Interviewer: The target is profilin from Agaricomycotina: MSWQTYVDNNLVGSGKVSKAAIIGQSGGVWAASPGYNLSPAEQKAIVNAFTNPAETQANGVRLAGQKFFVLSVDVLTGQILGKKGADGCTIIKTKQAVLVTEYKAPIQHPESVPVVVSVADYLKSVNY

The starting nanobody, numbered sequentially along its chain, is: QVQLVESGGGLVQAGGSLRLACIASGRTRYIKIVAWFRQAPGKEREFVAAIERKSGTAYYGESVKGRFTISRDNAKNTVYLQMNRLKPEDTAVYFCAAAIVVGYRFRRPQAYNFWGQGTQVTVSS

This is the structural model for those sequences.
């Protein structure tokens, strides 16, 4: 199964994620949904977001040019939850990658987070 | 990884019954949904039935609704397909498939991360 199939079929295909990307912690976009372009600066910031959680929560995160208010940074689980009005994001760090996902209303975090966690947990179990 | 092995296929006369089993091994705790698809010669894979691992919610293709029953035994990592009142049209290779997420389009083969090798079911008239 390719990295693009995780994005297209498991994340976006769940119906609980509107846009998604998988980026490597050592750099690079492994896969992204059509038109979802994370800039190199955004990629670097996302990978580093877990290093200084207070700074990340204060400053927010930018995804494809859009700023999200950060609700929480959980370093133990490697999870960031963010909001932009009624829309939101879920960012989850794995062993080698970071899953970057967004949802749009009427979906909310309780519906979207379990999908992202399910994919992240499987990837961690196979050492990614 | 996850490996899926089907069993229970065979030859049966029309009106008869068969019970298929799909036994999962490997990283099975990450599976959220298991489905059966079937493929007759020269045709695309057709959705037969699916069951969510946690809730036990079952879904059926229209051509089998009322005749087939999907069930699971999570302790044995096994999903069963009870096929009753079989018709010659049910003749196909039956594939077990599993996914790590319940997709919106779970009736499509592309929603599934893992596949078995298939088991032949032949229904004679």
């Amino acid at each position: 199964m390719s990295w693009q199939t995780y994005v297209d079929n498991n994340l976006v295909g769940s119906g609980k994620v509107s846009k998604a990307a998988i980026i490597g912690q050592s750099g690079g976009v492994w896969a992204a949904s059509p038109g979802y372009n994370l800039s190199p600066a955004e990629q670097k910031a996302i990978v580093n977001a877990f290093t200084n959680p207070a700074e990340t929560q204060a400053n927010g995160v930018r995804l494809a040019g859009q700023k999200f208010f950060v609700l929480s940074v959980d370093v133990l689980t490697g999870q960031i939850l963010g909001k932009k009005g009624a829309d939101g994001c879920t960012i989850i760090k794995t062993k080698q990658a970071v899953l970057v996902t967004e949802y749009k209303a009427p979906i909310q975090h309780p519906e979207s987070v379990p999908v992202v966690v399910s994919v992240a947990d499987y990837l961690k179990s196979v050492n990614y | 990884q996850v490996q899926l092995v089907e069993s229970g296929g065979g030859l049966v006369q029309a009106g008869g019954s068969l019970r298929l089993a799909c036994i999962a091994s490997g990283r099975t705790r990450y599976i959220k949904i298991v489905a059966w698809f079937r493929q007759a010669p020269g045709k695309e894979r057709e959705f037969v039935a699916a069951i969510e691992r946690k809730s036990g919610t079952a879904y059926y293709g229209e051509s089998v609704k009322g005749r087939f029953t999907i069930s699971r035994d999570n302790a044995k990592n096994t999903v069963y397909l009870q096929m009753n009142r079989l018709k010659p049209e049910d003749t196909a290779v039956y594939f077990c498939a599993a996914a790590i997420v319940v997709g919106y389009r779970f009736r499509r083969p592309q929603a599934y991360n893992f596949w078995g090798q298939g088991t032949q079911v032949t229904v004679s008239s």

Designer: Every structure and outcome here comes from computational prediction, not from an assay.

Interviewer: Which way does predicted affinity move with Gly103Thr in the binder?

Designer: Downward, so the starting design remains the baseline. This CDR3 glycine only grazes the target's Gly13 and Ser14, and threonine rests against them more fully. The added contact doesn't explain the loss, though a branched residue may restrict the loop.

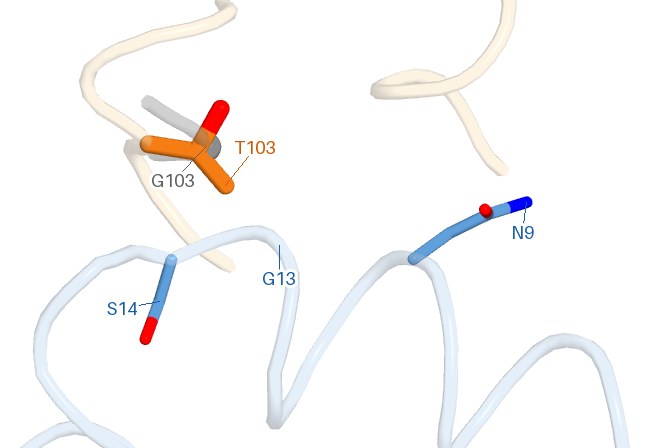
Gly103Thr beside target Asn9, Gly13 and Ser14, with the old side chain gray, the new one orange and target residues blue. The close-ups each come from a single predicted structure, whose polar contacts are dashed; some don't hold up in repeat predictions, and the text doesn't count them.

Interviewer: Predict how Lys32Asn+Asn113Ser shifts affinity.

Designer: It likely drops sharply, and the baseline stays. Lys32 in CDR1 only brushes target Ser118, whereas Asn113 in CDR3 touches target Met1 and hydrogen-bonds to Asn10. Serine may be too short for that job, but the variant has no reliable pose, and neither change is isolated.

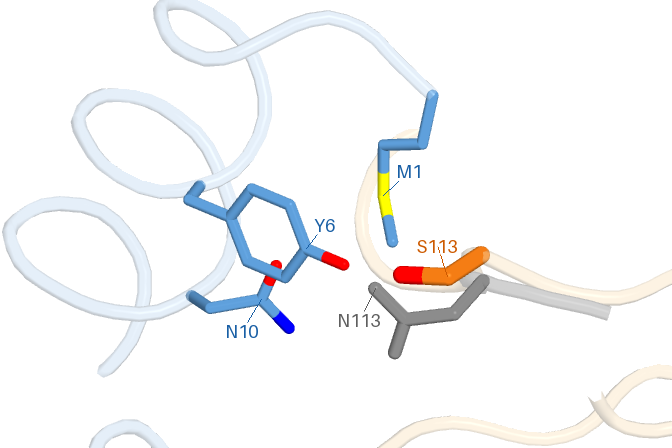
Asn113Ser with target Met1, Tyr6 and Asn10.

Interviewer: For Tyr30Asn+Val101Thr, what is the direction of any change in binding?

Designer: Predicted binding deteriorates, so both are dropped. Tyr30 in CDR1 lies against Asp121, Tyr122 and Ser125 on the target's C-terminal helix, and asparagine keeps only Tyr122. In CDR3, replacing Val101 with threonine adds hydrogen bonds to target Asn10 but gives up Val115. The polar gains apparently don't repay the lost packing.

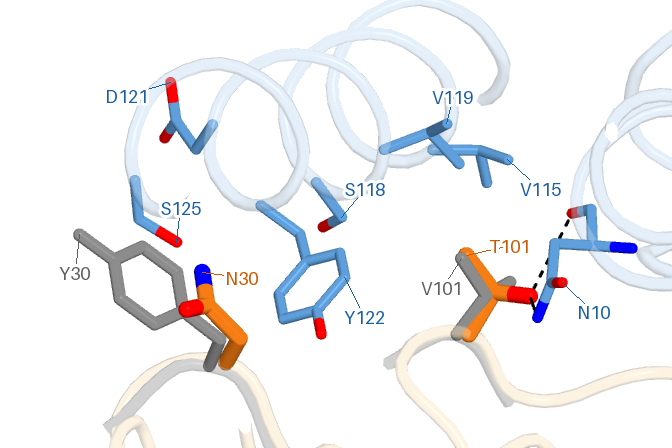
Tyr30Asn and Val101Thr with target Asn10, Val115, Asp121, Tyr122, Ser125 and nearby residues.

Interviewer: Might Arg27Lys+Lys32Met+Tyr104Ile+Tyr112Arg be expected to bind more poorly?

Designer: Yes, much poorer binding is expected, and none is kept. In the baseline, Arg27 in CDR1 hydrogen-bonds to the backbone of target Ser125, and Tyr104 in CDR3 bonds backbone to backbone with target Gly13. Lys32 and Tyr112 only skim the target. With no dependable pose for the variant, I can't single out a cause.

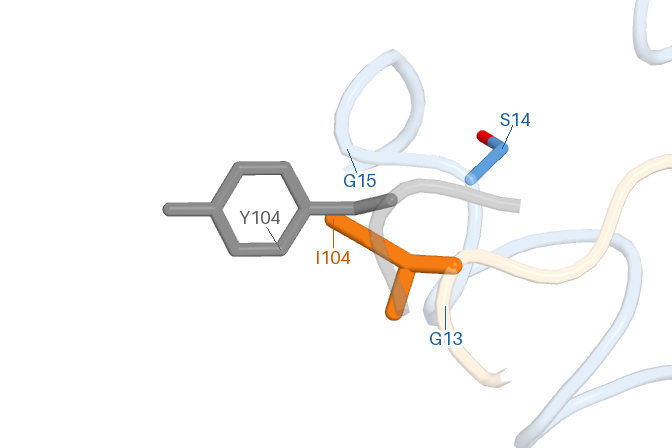
Tyr104Ile with target Gly13, Ser14 and Gly15.

Interviewer: In the model, does Tyr30Glu tighten or loosen the complex?

Designer: It loosens the modelled complex greatly, leaving no trustworthy pose, so tyrosine stays. Glutamate removes the ring lying across target Asp121, Tyr122 and Ser125, and its negative charge could be repelled by Asp121.

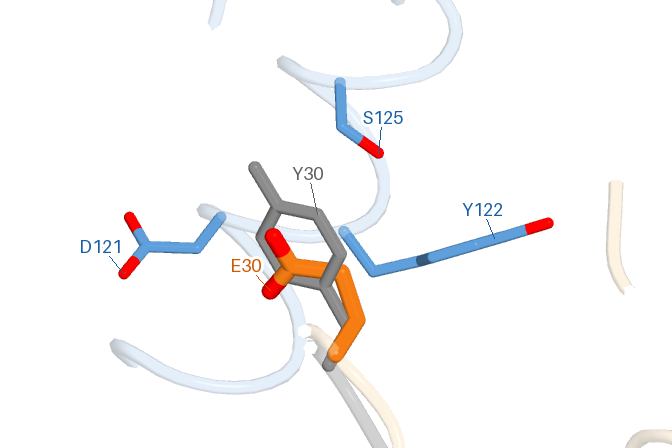
Tyr30Glu with target Asp121, Tyr122 and Ser125.

Interviewer: Which way does affinity move with Gln110Glu?

Designer: Predicted affinity stays about where it is, and so does the baseline. This CDR3 residue hydrogen-bonds to target Asn9 through its backbone, which glutamate does equally. That may be why the new charge matters little. Binder Val101 loses contact with target Asn10 at no evident cost.

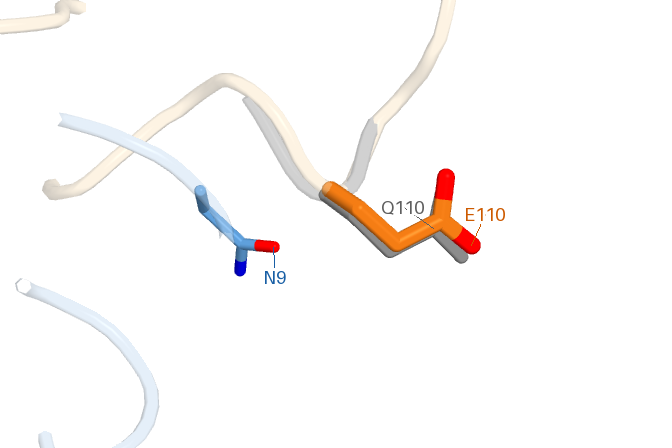
Gln110Glu with target Asn9.

Interviewer: Predict the shift with Arg27Leu+Tyr30Arg+Ile100Thr+Phe114Asn.

Designer: Affinity likely falls steeply, and the set is discarded. In the baseline's CDR3, Ile100 nestles against target Tyr6, Val119 and Tyr122, and Phe114 also meets Tyr122. These changes make both smaller and more polar, while removing Tyr30's ring and Arg27's hydrogen-bonding side chain. Stripping the cover from target Tyr122 is a plausible cause, but no convincing pose emerges to check it.

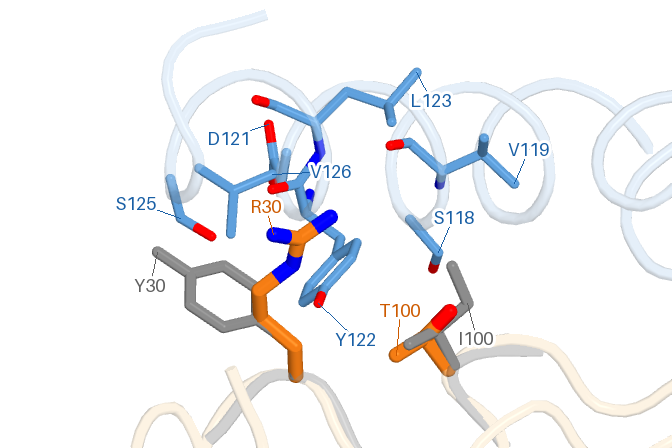
Ile100Thr and Tyr30Arg, laid onto the earlier design's pose, with target Val119, Asp121, Tyr122, Ser125 and nearby residues.

Interviewer: For Val101Ser+Gln110Lys+Asn113Thr+Phe114Ala, which way does binding go?

Designer: Far downward in the prediction, so the baseline holds. Val101 normally touches target Asn10 and Val115, and Phe114 touches Tyr122; both shrink. Position 113 loses the amide that reaches target Asn10, and 110 gains a positive charge. The model can't place this variant confidently, and any of these could contribute.

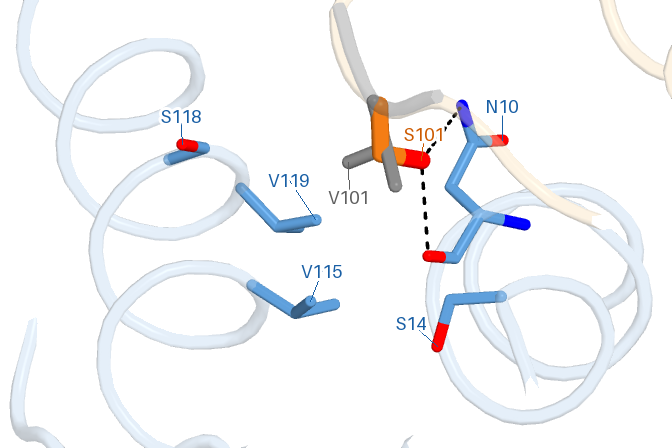
Val101Ser with target Asn10, Ser14, Val115, Ser118 and Val119.

Interviewer: Might Tyr30Met be expected to bind more poorly?

Designer: Yes, far more poorly by prediction, with no settled pose, so it is dropped. Methionine is uncharged and hydrophobic, yet doesn't replace tyrosine against target Asp121, Tyr122 and Ser125. I infer that this spot needs a flat ring, a polar group on that ring, or both.

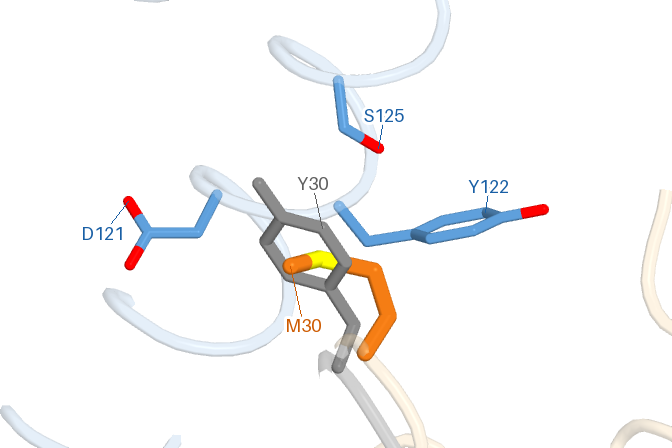
Tyr30Met with target Asp121, Tyr122 and Ser125.

Interviewer: Does Ala111Ser+Asn113Gln tighten or loosen the modelled complex?

Designer: It tightens it, and the pair joins the baseline. Ala111 in CDR3 hardly meets target Asn10, while serine hydrogen-bonds to it through its own backbone. The longer Gln113 keeps the Met1 contact and Asn10 bond and also reaches target Tyr6.

The loop's other contacts shift too. Binder Arg105 now bonds to the backbone of target Asp8 and leans on Gly13, while Ile100 leaves target Tyr6 and Gln110 loses its bond to Asn9. The fit to the N-terminal helix seems better, though neither change can claim that alone.

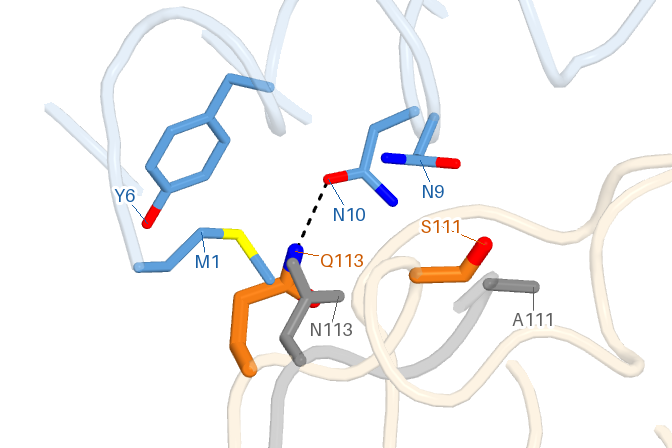
Ala111Ser and Asn113Gln with target Met1, Tyr6, Asn9 and Asn10.

Interviewer: Which way does affinity move with Tyr30His?

Designer: Upward in the prediction, and histidine is carried forward. It still lies against target Asp121 and Tyr122, and turns the plain contact with Ser125 into a hydrogen bond. A compact ring with polar nitrogens seems to supply both shape and bonding, which fits the losses with ringless replacements.

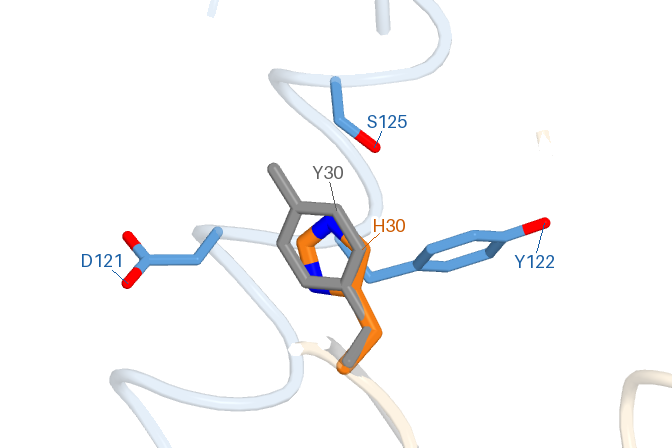
Tyr30His with target Asp121, Tyr122 and Ser125.

Interviewer: Predict how Ser111Arg shifts affinity.

Designer: It likely plunges, so serine stays. Ser111 holds its backbone close enough to bond with target Asn10, and arginine yields no credible pose. Since alanine and serine both fit, I suspect arginine's bulk or charge is the trouble.

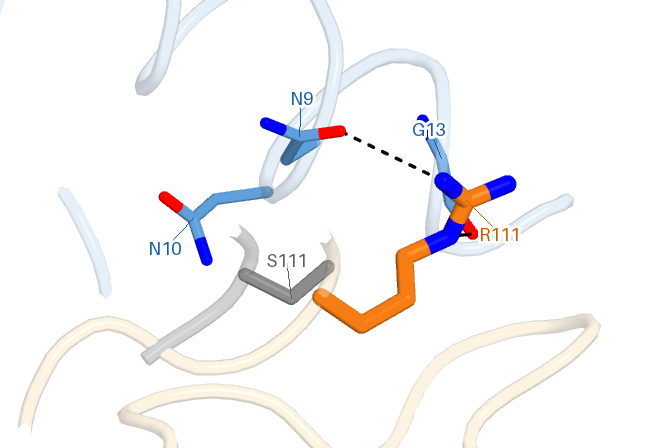
Ser111Arg with target Asn9, Asn10 and Gly13.

Interviewer: For Arg27Lys, what is the direction of any change in binding?

Designer: No real change is predicted, and the baseline keeps arginine. Both long, positive side chains hydrogen-bond to the backbone of target Ser125, so they appear interchangeable here.

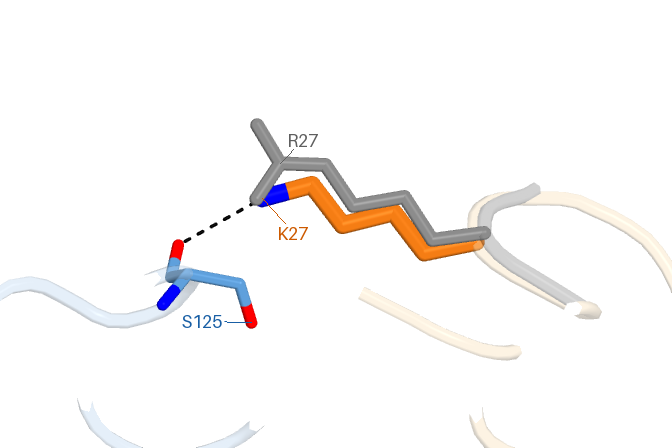
Arg27Lys with target Ser125.

Interviewer: Might Arg27Lys+Ala99Gly+Gly103Thr+Tyr104Leu be expected to bind more poorly?

Designer: No, it is predicted to bind better and becomes the baseline. Where Gly103 only grazed the target, Thr103 now hydrogen-bonds to the backbones of Asn9 and Gly13. Leu104 keeps tyrosine's backbone bond to target Gly13 and its contact with Ser14, but sheds the packing against Gly13 and Gly15. Binder Arg108 gains a bond to target Asn9. Lys27 now only brushes target Ser125, and position 99 in CDR3 has no steady target contact before or after.

Gly103Thr alone lowered predicted affinity in the starting design, so its setting seems to matter. Neighbouring or earlier changes may let the loop position its hydroxyl, but the credit belongs to the set.

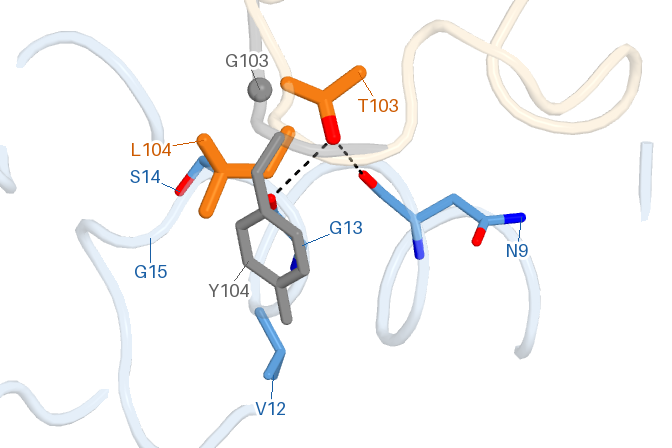
Gly103Thr and Tyr104Leu with target Asn9, Val12, Gly13, Ser14 and Gly15.

Interviewer: In the model, does Thr103Gln tighten or loosen the complex?

Designer: It loosens the modelled complex greatly, so threonine stays. Its bonds to the target backbone give way to faint contacts with Asn9, Asn10, Gly13 and Ser14. Binder Leu104 slips off target Ser14, and Arg105 off Asn9 and Gly13, although Gln110 regains its bond to Asn9. Glutamine is probably too long to bond at such close range.

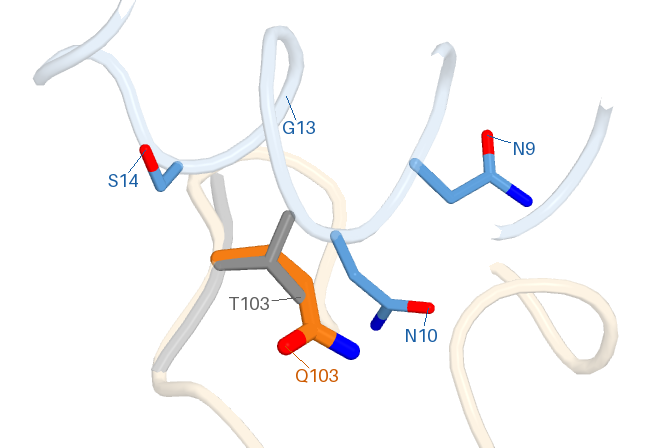
Thr103Gln with target Asn9, Asn10, Gly13 and Ser14.

Interviewer: Which design is best overall?

Designer: The one carrying Arg27Lys+Tyr30His+Ala99Gly+Gly103Thr+Tyr104Leu+Ala111Ser+Asn113Gln. It has a confidently modelled interface and is predicted to bind far better than the start: QVQLVESGGGLVQAGGSLRLACIASGKTRHIKIVAWFRQAPGKEREFVAAIERKSGTAYYGESVKGRFTISRDNAKNTVYLQMNRLKPEDTAVYFCAAGIVVTLRFRRPQSYQFWGQGTQVTVSS

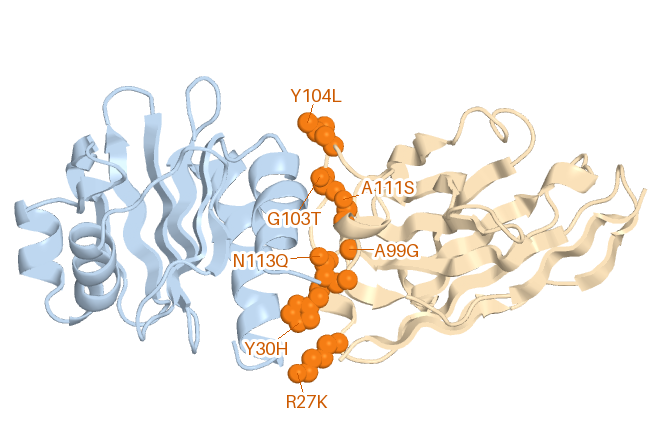
The whole final complex, with the target pale blue, the binder pale orange and side chains that differ from the start as orange spheres.

Interviewer: What does this target want from a binder?

Designer: The predictions favor engaging both terminal helices. At the C-terminal one, they favor a ring at binder position 30, best of all histidine, against target Asp121, Tyr122 and Ser125. Hydrophobic Ile100 and Phe114 also cover target Tyr122, with Ile100 reaching Tyr6 and Val119. Those and Val101, beside target Asn10, seem worth keeping, though they were only replaced in combinations.

At the N-terminal helix, they favor close-range hydrogen bonding: Thr103, in the final loop setting, to the target's Asn9 and Gly13 backbones; the backbone of 104 to Gly13; and a small residue at 111 with glutamine at 113 to Asn10. Binder Arg105 and Arg108 add contacts around target Asn9.

Conservative swaps at binder positions 27 and 110 make little predicted difference. The predictions argue against losing the ring at 30, putting glutamine at 103 or arginine at 111, and shrinking several hydrophobic contacts at once.